# Designing a minibinder for S-adenosylmethionine decarboxylase

The target is S-adenosylmethionine decarboxylase from Micromonosporaceae.

Target sequence: MTTTTQHPGPGAEPDGRGVDGFGMELLLDLSGCNPDVITSAALLKAWTVTLADAIGMTRWGEPTIAHFGEGDLYGWTVIQLITTSNINVHAVEATGDAYINVFSCRGFDPDAATALSVEFFGATAHHARVIQRRSPGKES

Starting binder, the first reference: MELLELFDGRYTLRRRESPSENFVVYEFEDPETGKKVRVLGVRLPDEDDLAVIFDKGRFIRDPKTAAALARRLERALNR

Structure prediction before any mutation:
């Protein structure tokens, strides 16, 4: 593995996205996803590996992968730890939606993460939000 | 280009992007109609092959055909 130690905090990320506060989180909601992707634990795991590599993050161990939910909630959840926090998805098989979050105390390119995920899932629409995370009372 | 034979020689490869070593996107175009087809190659973490996914729900569900296409795409990736 050629992965290096994680970069320092705000202002150090080479892709131009800094962290304001403790960390940044991408909340990415996808619709119209390819059913072959969202029903496959192997492809969802491959997505976490692929995304981590593309945004310069190092996975910490193997992901937790579970297939659960009743009725319209049924689908796979994959939780992949990274050395700077986590990459997660819950896919909803009944509707073809996927709910993704990427949380990291190191900066990453949220537009690159969004574009890769939209393409991987074959989503026909998406909504992306980027949130800076800070505990109360910690002004930057 | 070997991938032209997979589409009976109709489609021309217009773009290849590889956001990581585990993921490649091919975009093919039919020069007569302008129709575009995306083909995704994905390396499965526990296997030595690529999975192949056609963009927007067009996919190969037959495991033998999918495996054969994945091997052709993998060889193209290593060029």
């Amino acid at each position: 593995m050629t992965t290096t130690t994680q970069h320092p905090g705000p202002g150090a990320e080479p892709d131009g996205r800094g962290v304001d506060g403790f960390g940044m989180e991408l909340l990415l909601d996808l619709s119209g996803c390819n059913p072959d992707v969202i029903t496959s634990a192997a492809l969802l795991k491959a997505w976490t590996v692929t995304l981590a590599d593309a945004i310069g993050m190092t996975r910490w161990g193997e992901p937790t992968i579970a297939h659960f939910g009743e009725g319209d909630l049924y689908g796979w959840t994959v939780i992949q730890l990274i050395t700077t926090s986590n990459i997660n998805v819950h896919a909803v098989e009944a509707t073809g939606d996927a709910y993704i979050n990427v949380f990291s105390c190191r900066g990453f390119d949220p537009d690159a993460a969004t574009a890769l995920s939209v393409e991987f899932f074959g989503a026909t629409a998406h909504h992306a939000r980027v949130i800076q995370r800070r505990s109360p009372g910690k002004e930057s | 280009m070997e991938l032209l034979e997979l589409f009976d020689g109709r489609y021309t490869l217009r773009r290849r992007e590889s956001p990581s070593e585990n993921f490649v996107v091919y975009e093919f175009e039919d020069p007569e109609t302008g129709k575009k087809v995306r083909v995704l190659g994905v390396r499965l973490p526990d296997e030595d092959d690529l999975a192949v996914i056609f963009d927007k729900g067009r996919f190969i569900r037959d495991p033998k055909t999918a495996a054969a296409l994945a091997r052709r795409l993998e060889r193209a990736l290593n060029r």

Every structure and binding outcome here is a computed prediction, not a measurement.

## Trial 1

Problem: Should the R38E variant bind the target worse than the reference?

Solution: Yes, it is predicted to bind worse, so the reference stays. Binder R38, on strand 3, rests against target E119 and forms a salt bridge with it. With glutamate there, no reliable complex emerges, probably because attraction gives way to repulsion between two acids.

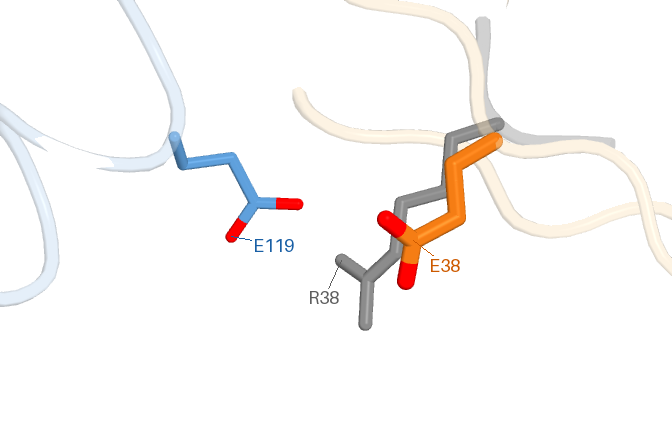
R38E is overlaid on the earlier pose, with the old side chain gray, the new one orange and target E119 blue. Throughout, dashed lines are the polar contacts of just the one model drawn; a bond that most other predictions lack is treated as absent in the text.

## Trial 2

Problem: How does F23W affect this binder compared with the reference?

Solution: It probably matches the reference, and F23 is kept. This strand 2 phenylalanine lies against target T50, L116 and F120. Tryptophan keeps the first two and reaches target D53 and A54 but leaves F120, so the larger ring seems to trade contacts without profit.

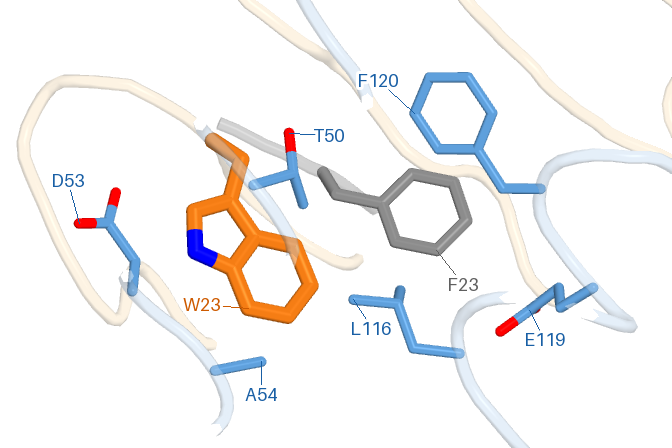
F23W is shown with target T50, D53, A54, L116, E119 and F120.

## Trial 3

Problem: Does F59V make this binder stickier to the target?

Solution: Yes, it is predicted to be stickier and becomes the reference. Binder loop residue F59 leans on target D36. Valine keeps that contact, adds a backbone hydrogen bond to D36 and reaches target L43. The smaller side chain may let the loop settle closer.

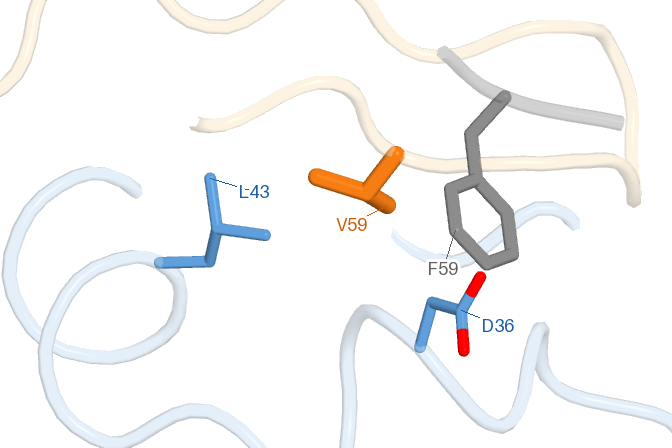
F59V appears beside target D36 and L43, with the old binder overlaid on the new pose.

## Trial 4

Problem: Should N22H/R38E/I53D bind better or worse than the reference?

Solution: Far worse, by prediction, and it is dropped. In the reference, binder loop residue N22 grazes target V49 and T50, R38 pairs with target E119, and I53 on strand 4 brushes target N34, V37 and L43. The variant cannot be placed with confidence. R38E is already unfavorable alone, and an aspartate near hydrophobic residues may add to the cost, but the shares cannot be separated.

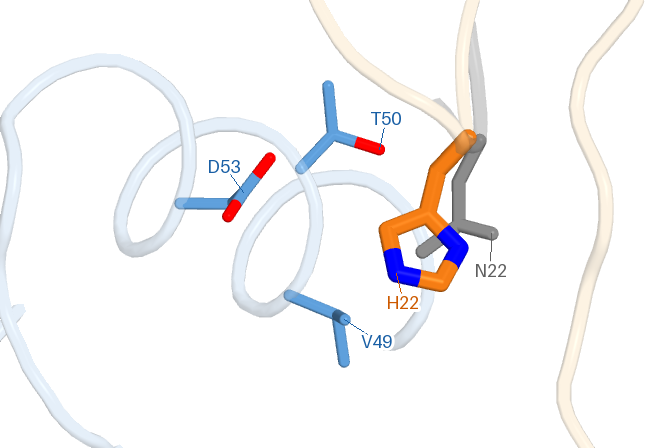
N22H is overlaid on the earlier pose near target V49, T50 and D53.

## Trial 5

Problem: How does V42I/K56G/L77A compare with the reference?

Solution: It probably outperforms the reference, and all three replacements carry forward. On binder strand 3, I42 meets target L43 and F120 as valine does, perhaps filling the space better with its extra carbon. Binder loop residue K56 only skims target N34, G122 and T124, whereas G56 makes a backbone hydrogen bond to N34. Position 77, in helix 2, has no lasting contact either way.

Elsewhere, binder F23 gains contact with target E119, while V59 loses its hydrogen bond to target D36. No single replacement can claim the gain.

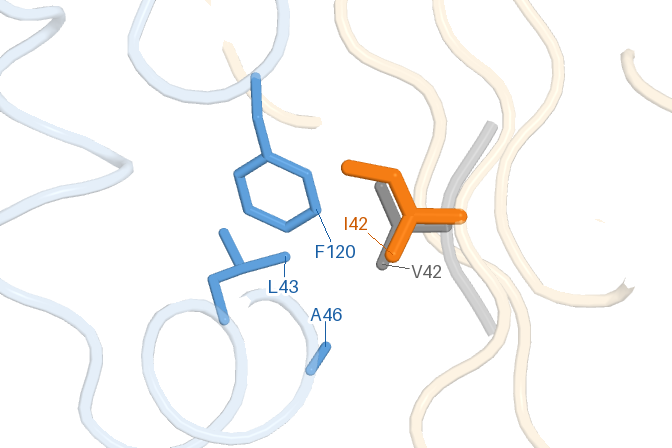
V42I is shown with target L43, A46 and F120.

## Trial 6

Problem: Does K36T make the binder stickier?

Solution: No, it is predicted to be about equally sticky, so K36 stays. Neither lysine nor threonine at this strand 3 position steadily touches the target, which plausibly explains why losing the charge matters little.

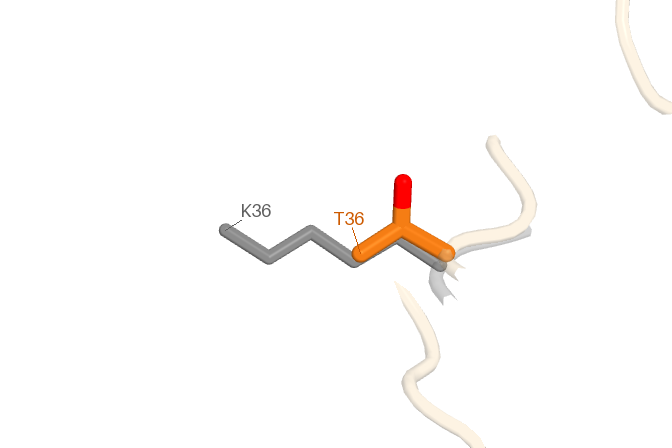
K36T is shown with no target residue close enough to draw.

## Trial 7

Problem: Would you expect F23Y/L40K/D46E to bind worse than the reference?

Solution: Yes, predicted binding is worse, and the reference stands. Binder Y23 keeps target T50, L116 and F120 but loses E119. On strand 3, K40 retains leucine's contact with target E119 and adds a salt bridge and a hydrogen bond to its backbone. Binder loop residue D46 has a salt bridge with target K45, while E46 has no stable contact.

Binder E21 also gains a backbone hydrogen bond to target D53, and G56 loses its bond to target N34. The new polar contacts apparently fail to repay the losses.

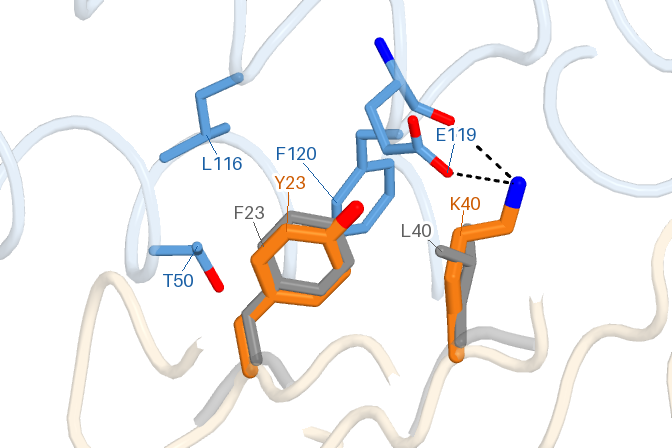
F23Y/L40K is shown with target T50, L116, E119 and F120.

## Trial 8

Problem: How does L13M/R16Q/A51K fare against the reference?

Solution: It probably underperforms by a wide margin and is set aside. Binder positions 13 and 16, on strand 1, lack steady target contacts before and after. On strand 4, A51 grazes target L43, whereas K51 holds no contact, and binder G56 loses its bond to target N34. A long, charged lysine may fit poorly where alanine sits, but the contacts do not explain so large a drop.

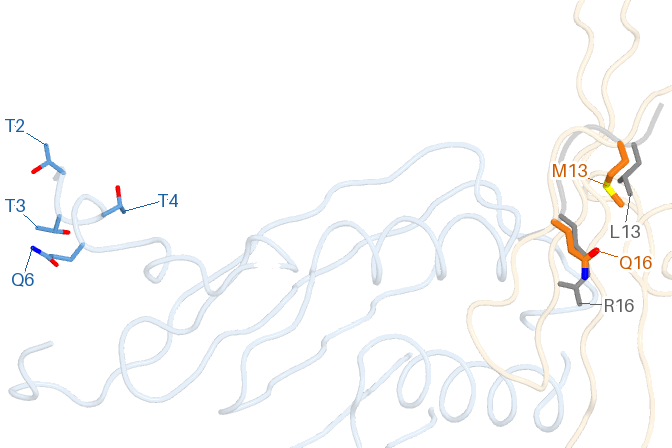
L13M/R16Q is shown with target T2, T3, T4 and Q6.

## Trial 9

Problem: Is the binder stickier with R38K/D49E?

Solution: Yes, it is modelled as stickier and becomes the reference. Binder K38 keeps the salt bridge to target E119 without arginine's packing, suggesting that positive charge is what counts here. Position 49, on strand 4, makes no steady contact with either acid.

Binder R15 gains a salt bridge to target E119 as L40 loses its contact there, and V59 recovers its hydrogen bond to target D36. The gain belongs to the pair, since neither replacement is tested alone.

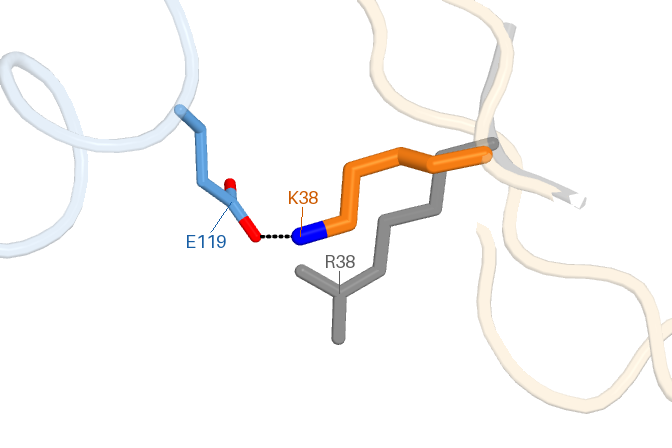
R38K is shown beside target E119.

## Trial 10

Problem: Should the G56P variant bind better or worse than the reference?

Solution: It is expected to bind worse, so glycine stays. The backbone hydrogen bond from binder G56 to target N34 disappears, as do those from binder G57 to target N34 and binder V59 to target D36. Binder I53 gains contact with target L43, while S20 leaves target T50. Proline restricts the backbone and lacks an amide hydrogen, so it probably disrupts the loop shape that supports these bonds.

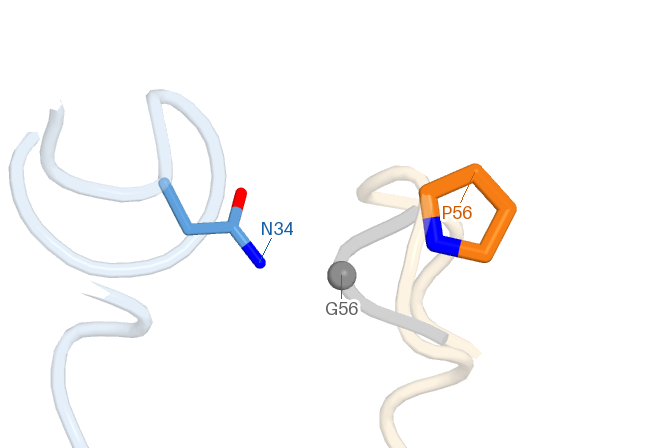
G56P is shown beside target N34.

## Trial 11

Problem: What does I42V/D46E do relative to the reference?

Solution: It probably underperforms and is not kept. Binder V42 still meets target L43 and F120. E46, like aspartate, pairs with target K45 while lying near the like charge of target E62. However, binder P45 loses contact with target K45, and V59 loses its hydrogen bond to target D36. Side chain length may affect the fit even when the partners stay the same.

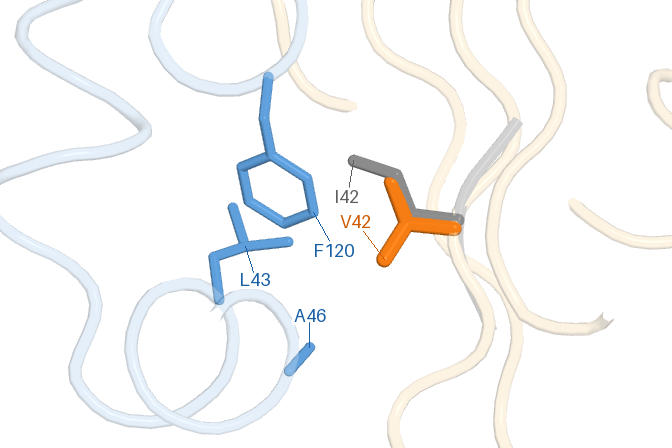
I42V is shown with target L43, A46 and F120.

## Trial 12

Problem: Does D8G/E21L/N22D make the binder stickier?

Solution: No, it is predicted to be far less sticky, and the reference holds. Of these binder loop residues, D8 and E21 have no steady target contact, and N22 lightly touches target V49, T50 and D53. The variant has no dependable binding arrangement. A new negative charge near target D53 is one suspect, though this trial cannot isolate it.

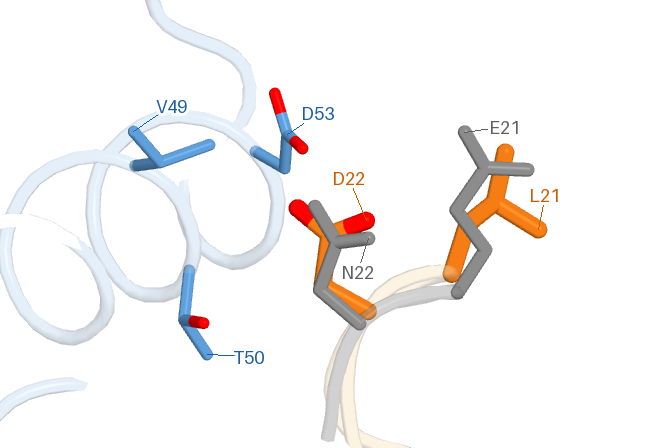
E21L/N22D is overlaid on the earlier pose near target V49, T50 and D53.

## Trial 13

Problem: Should D8G/I42V/L69T bind worse than the reference?

Solution: Yes, computed binding is worse, so nothing carries forward. Binder V42 keeps target F120 but loses L43. Positions 8 and 69, in a loop and helix 2, remain without stable contacts. Binder I53 gains target V37 and L43, but S20 leaves target T50, and binder G56 and V59 lose their hydrogen bonds. Shortening position 42 again accompanies a decline, although the other replacements might disturb the binder's fold.

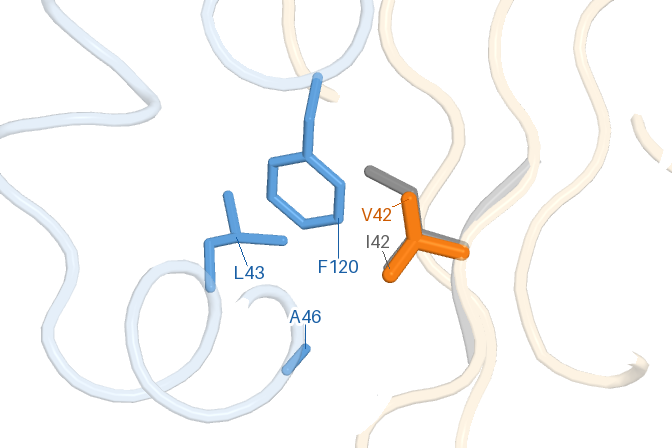
I42V appears among target L43, A46 and F120.

## Trial 14

Problem: How does P19F/R58A compare with the reference?

Solution: It probably falls far short and is discarded. In the reference, binder loop residue P19 rests on target L116, and R58, in another loop, forms a salt bridge with target D36. The variant yields no trustworthy pose. Alanine cannot supply that charge, and phenylalanine exchanges proline's rigidity for bulk, so either or both could be responsible.

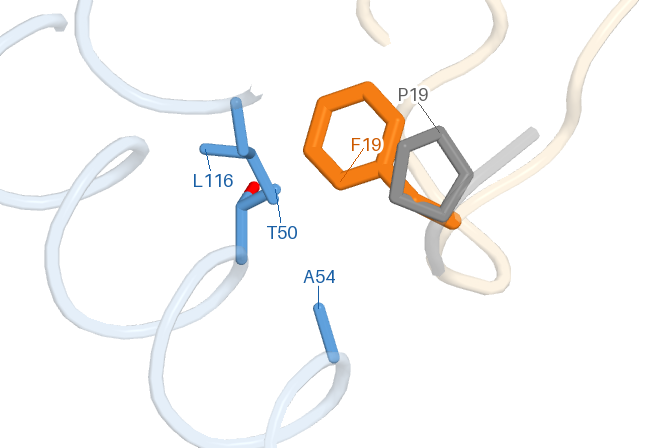
P19F is overlaid on the earlier pose near target T50, A54 and L116.

## Trial 15

Problem: Does N22D alone make the binder stickier?

Solution: No, it is predicted to be far less sticky, and N22 stays. This binder asparagine only brushes target V49, T50 and D53, yet with aspartate no convincing complex forms. The two side chains are similar in size, so repulsion from target D53 or loss of the amide's hydrogen bond donor is a plausible cause. This replacement could account for trial 12 by itself.

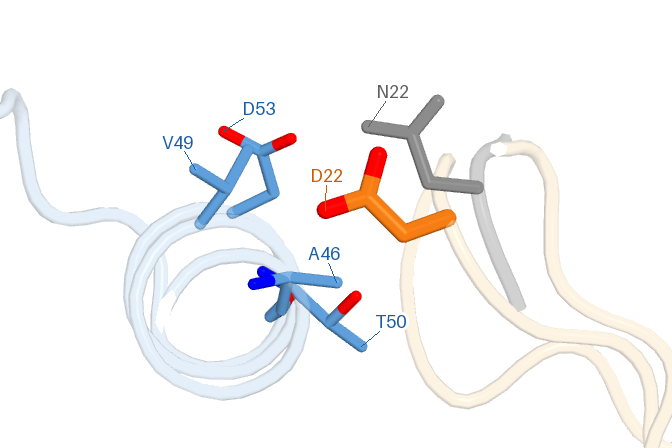
N22D is overlaid on the earlier pose near target A46, V49, T50 and D53.

## Trial 16

Problem: Would N22D/F23L/I53M bind better or worse than the reference?

Solution: Predicted binding is far worse, and the reference remains. Before the change, binder N22 grazes target V49, T50 and D53, F23 lies against target T50, L116, E119 and F120, and I53 skims target N34 and V37. Afterward, the binder's placement is uncertain. Because N22D alone has this effect, we learn little about the leucine or methionine.

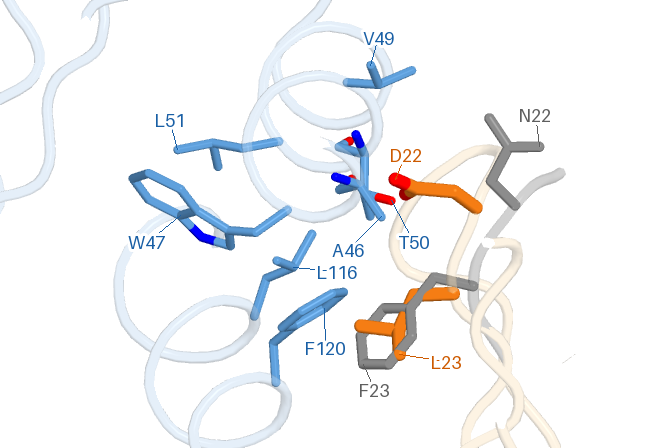
N22D/F23L is overlaid on the earlier pose near target residues including V49, T50, L116 and F120.

## Trial 17

Problem: How does P19V/N22K affect the binder compared with the reference?

Solution: It probably underperforms greatly and is not adopted. In the reference, binder P19 contacts target L116 and N22 sits at the edge of target V49, T50 and D53; the variant has no reliable pose. Lysine might be expected to attract target D53, so charge repulsion cannot explain every variant at position 22. Asparagine may suit the loop's shape, although losing P19 could also cause this result.

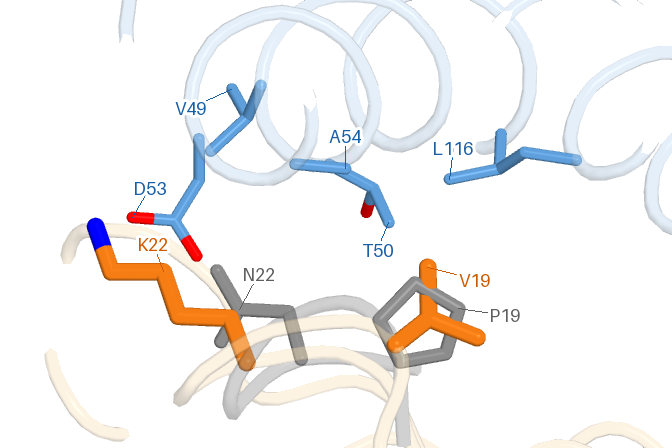
P19V/N22K is shown with target V49, T50, D53, A54 and L116.

## What this target wants from a binder

The best design comes from trial 9. It carries R38K/V42I/D49E/K56G/F59V/L77A, has a confidently modelled interface and is predicted to bind far better than the start.

Final sequence: MELLELFDGRYTLRRRESPSENFVVYEFEDPETGKKVKVLGIRLPDEDELAVIFDGGRVIRDPKTAAALARRLERAANR

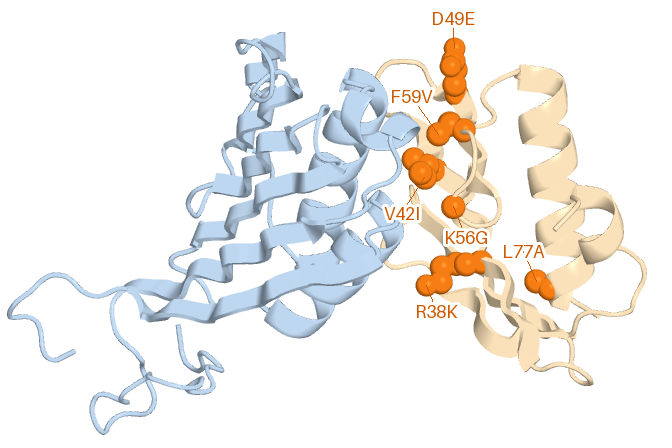
The final complex shows the target in pale blue, the binder in pale orange and side chains that differ from the start as orange spheres.

The predictions favor a hydrophobic center against the target's helices. An aromatic residue at binder position 23 covers target T50 and L116, with no advantage from tryptophan over phenylalanine. Binder I42 meets target L43 and F120 and seems preferable to valine, although that replacement is never isolated. Binder P19, L40, L44 and P45 extend the packing.

Around this center, they favor complementary charges: binder R15 and K38 against target E119, binder R58 against target D36, and binder D46 against target K45. They also favor a loop that offers backbone hydrogen bonds to target N34 and D36, with glycines at binder positions 56 and 57 and a compact valine at 59.

The predictions argue against an acid at binder position 22 or 38 and against proline at 56. Glutamate at 46 and replacements of P19 are suspect, though seen only in combinations. Asparagine remains the safest choice at 22, however light its contact with the target appears.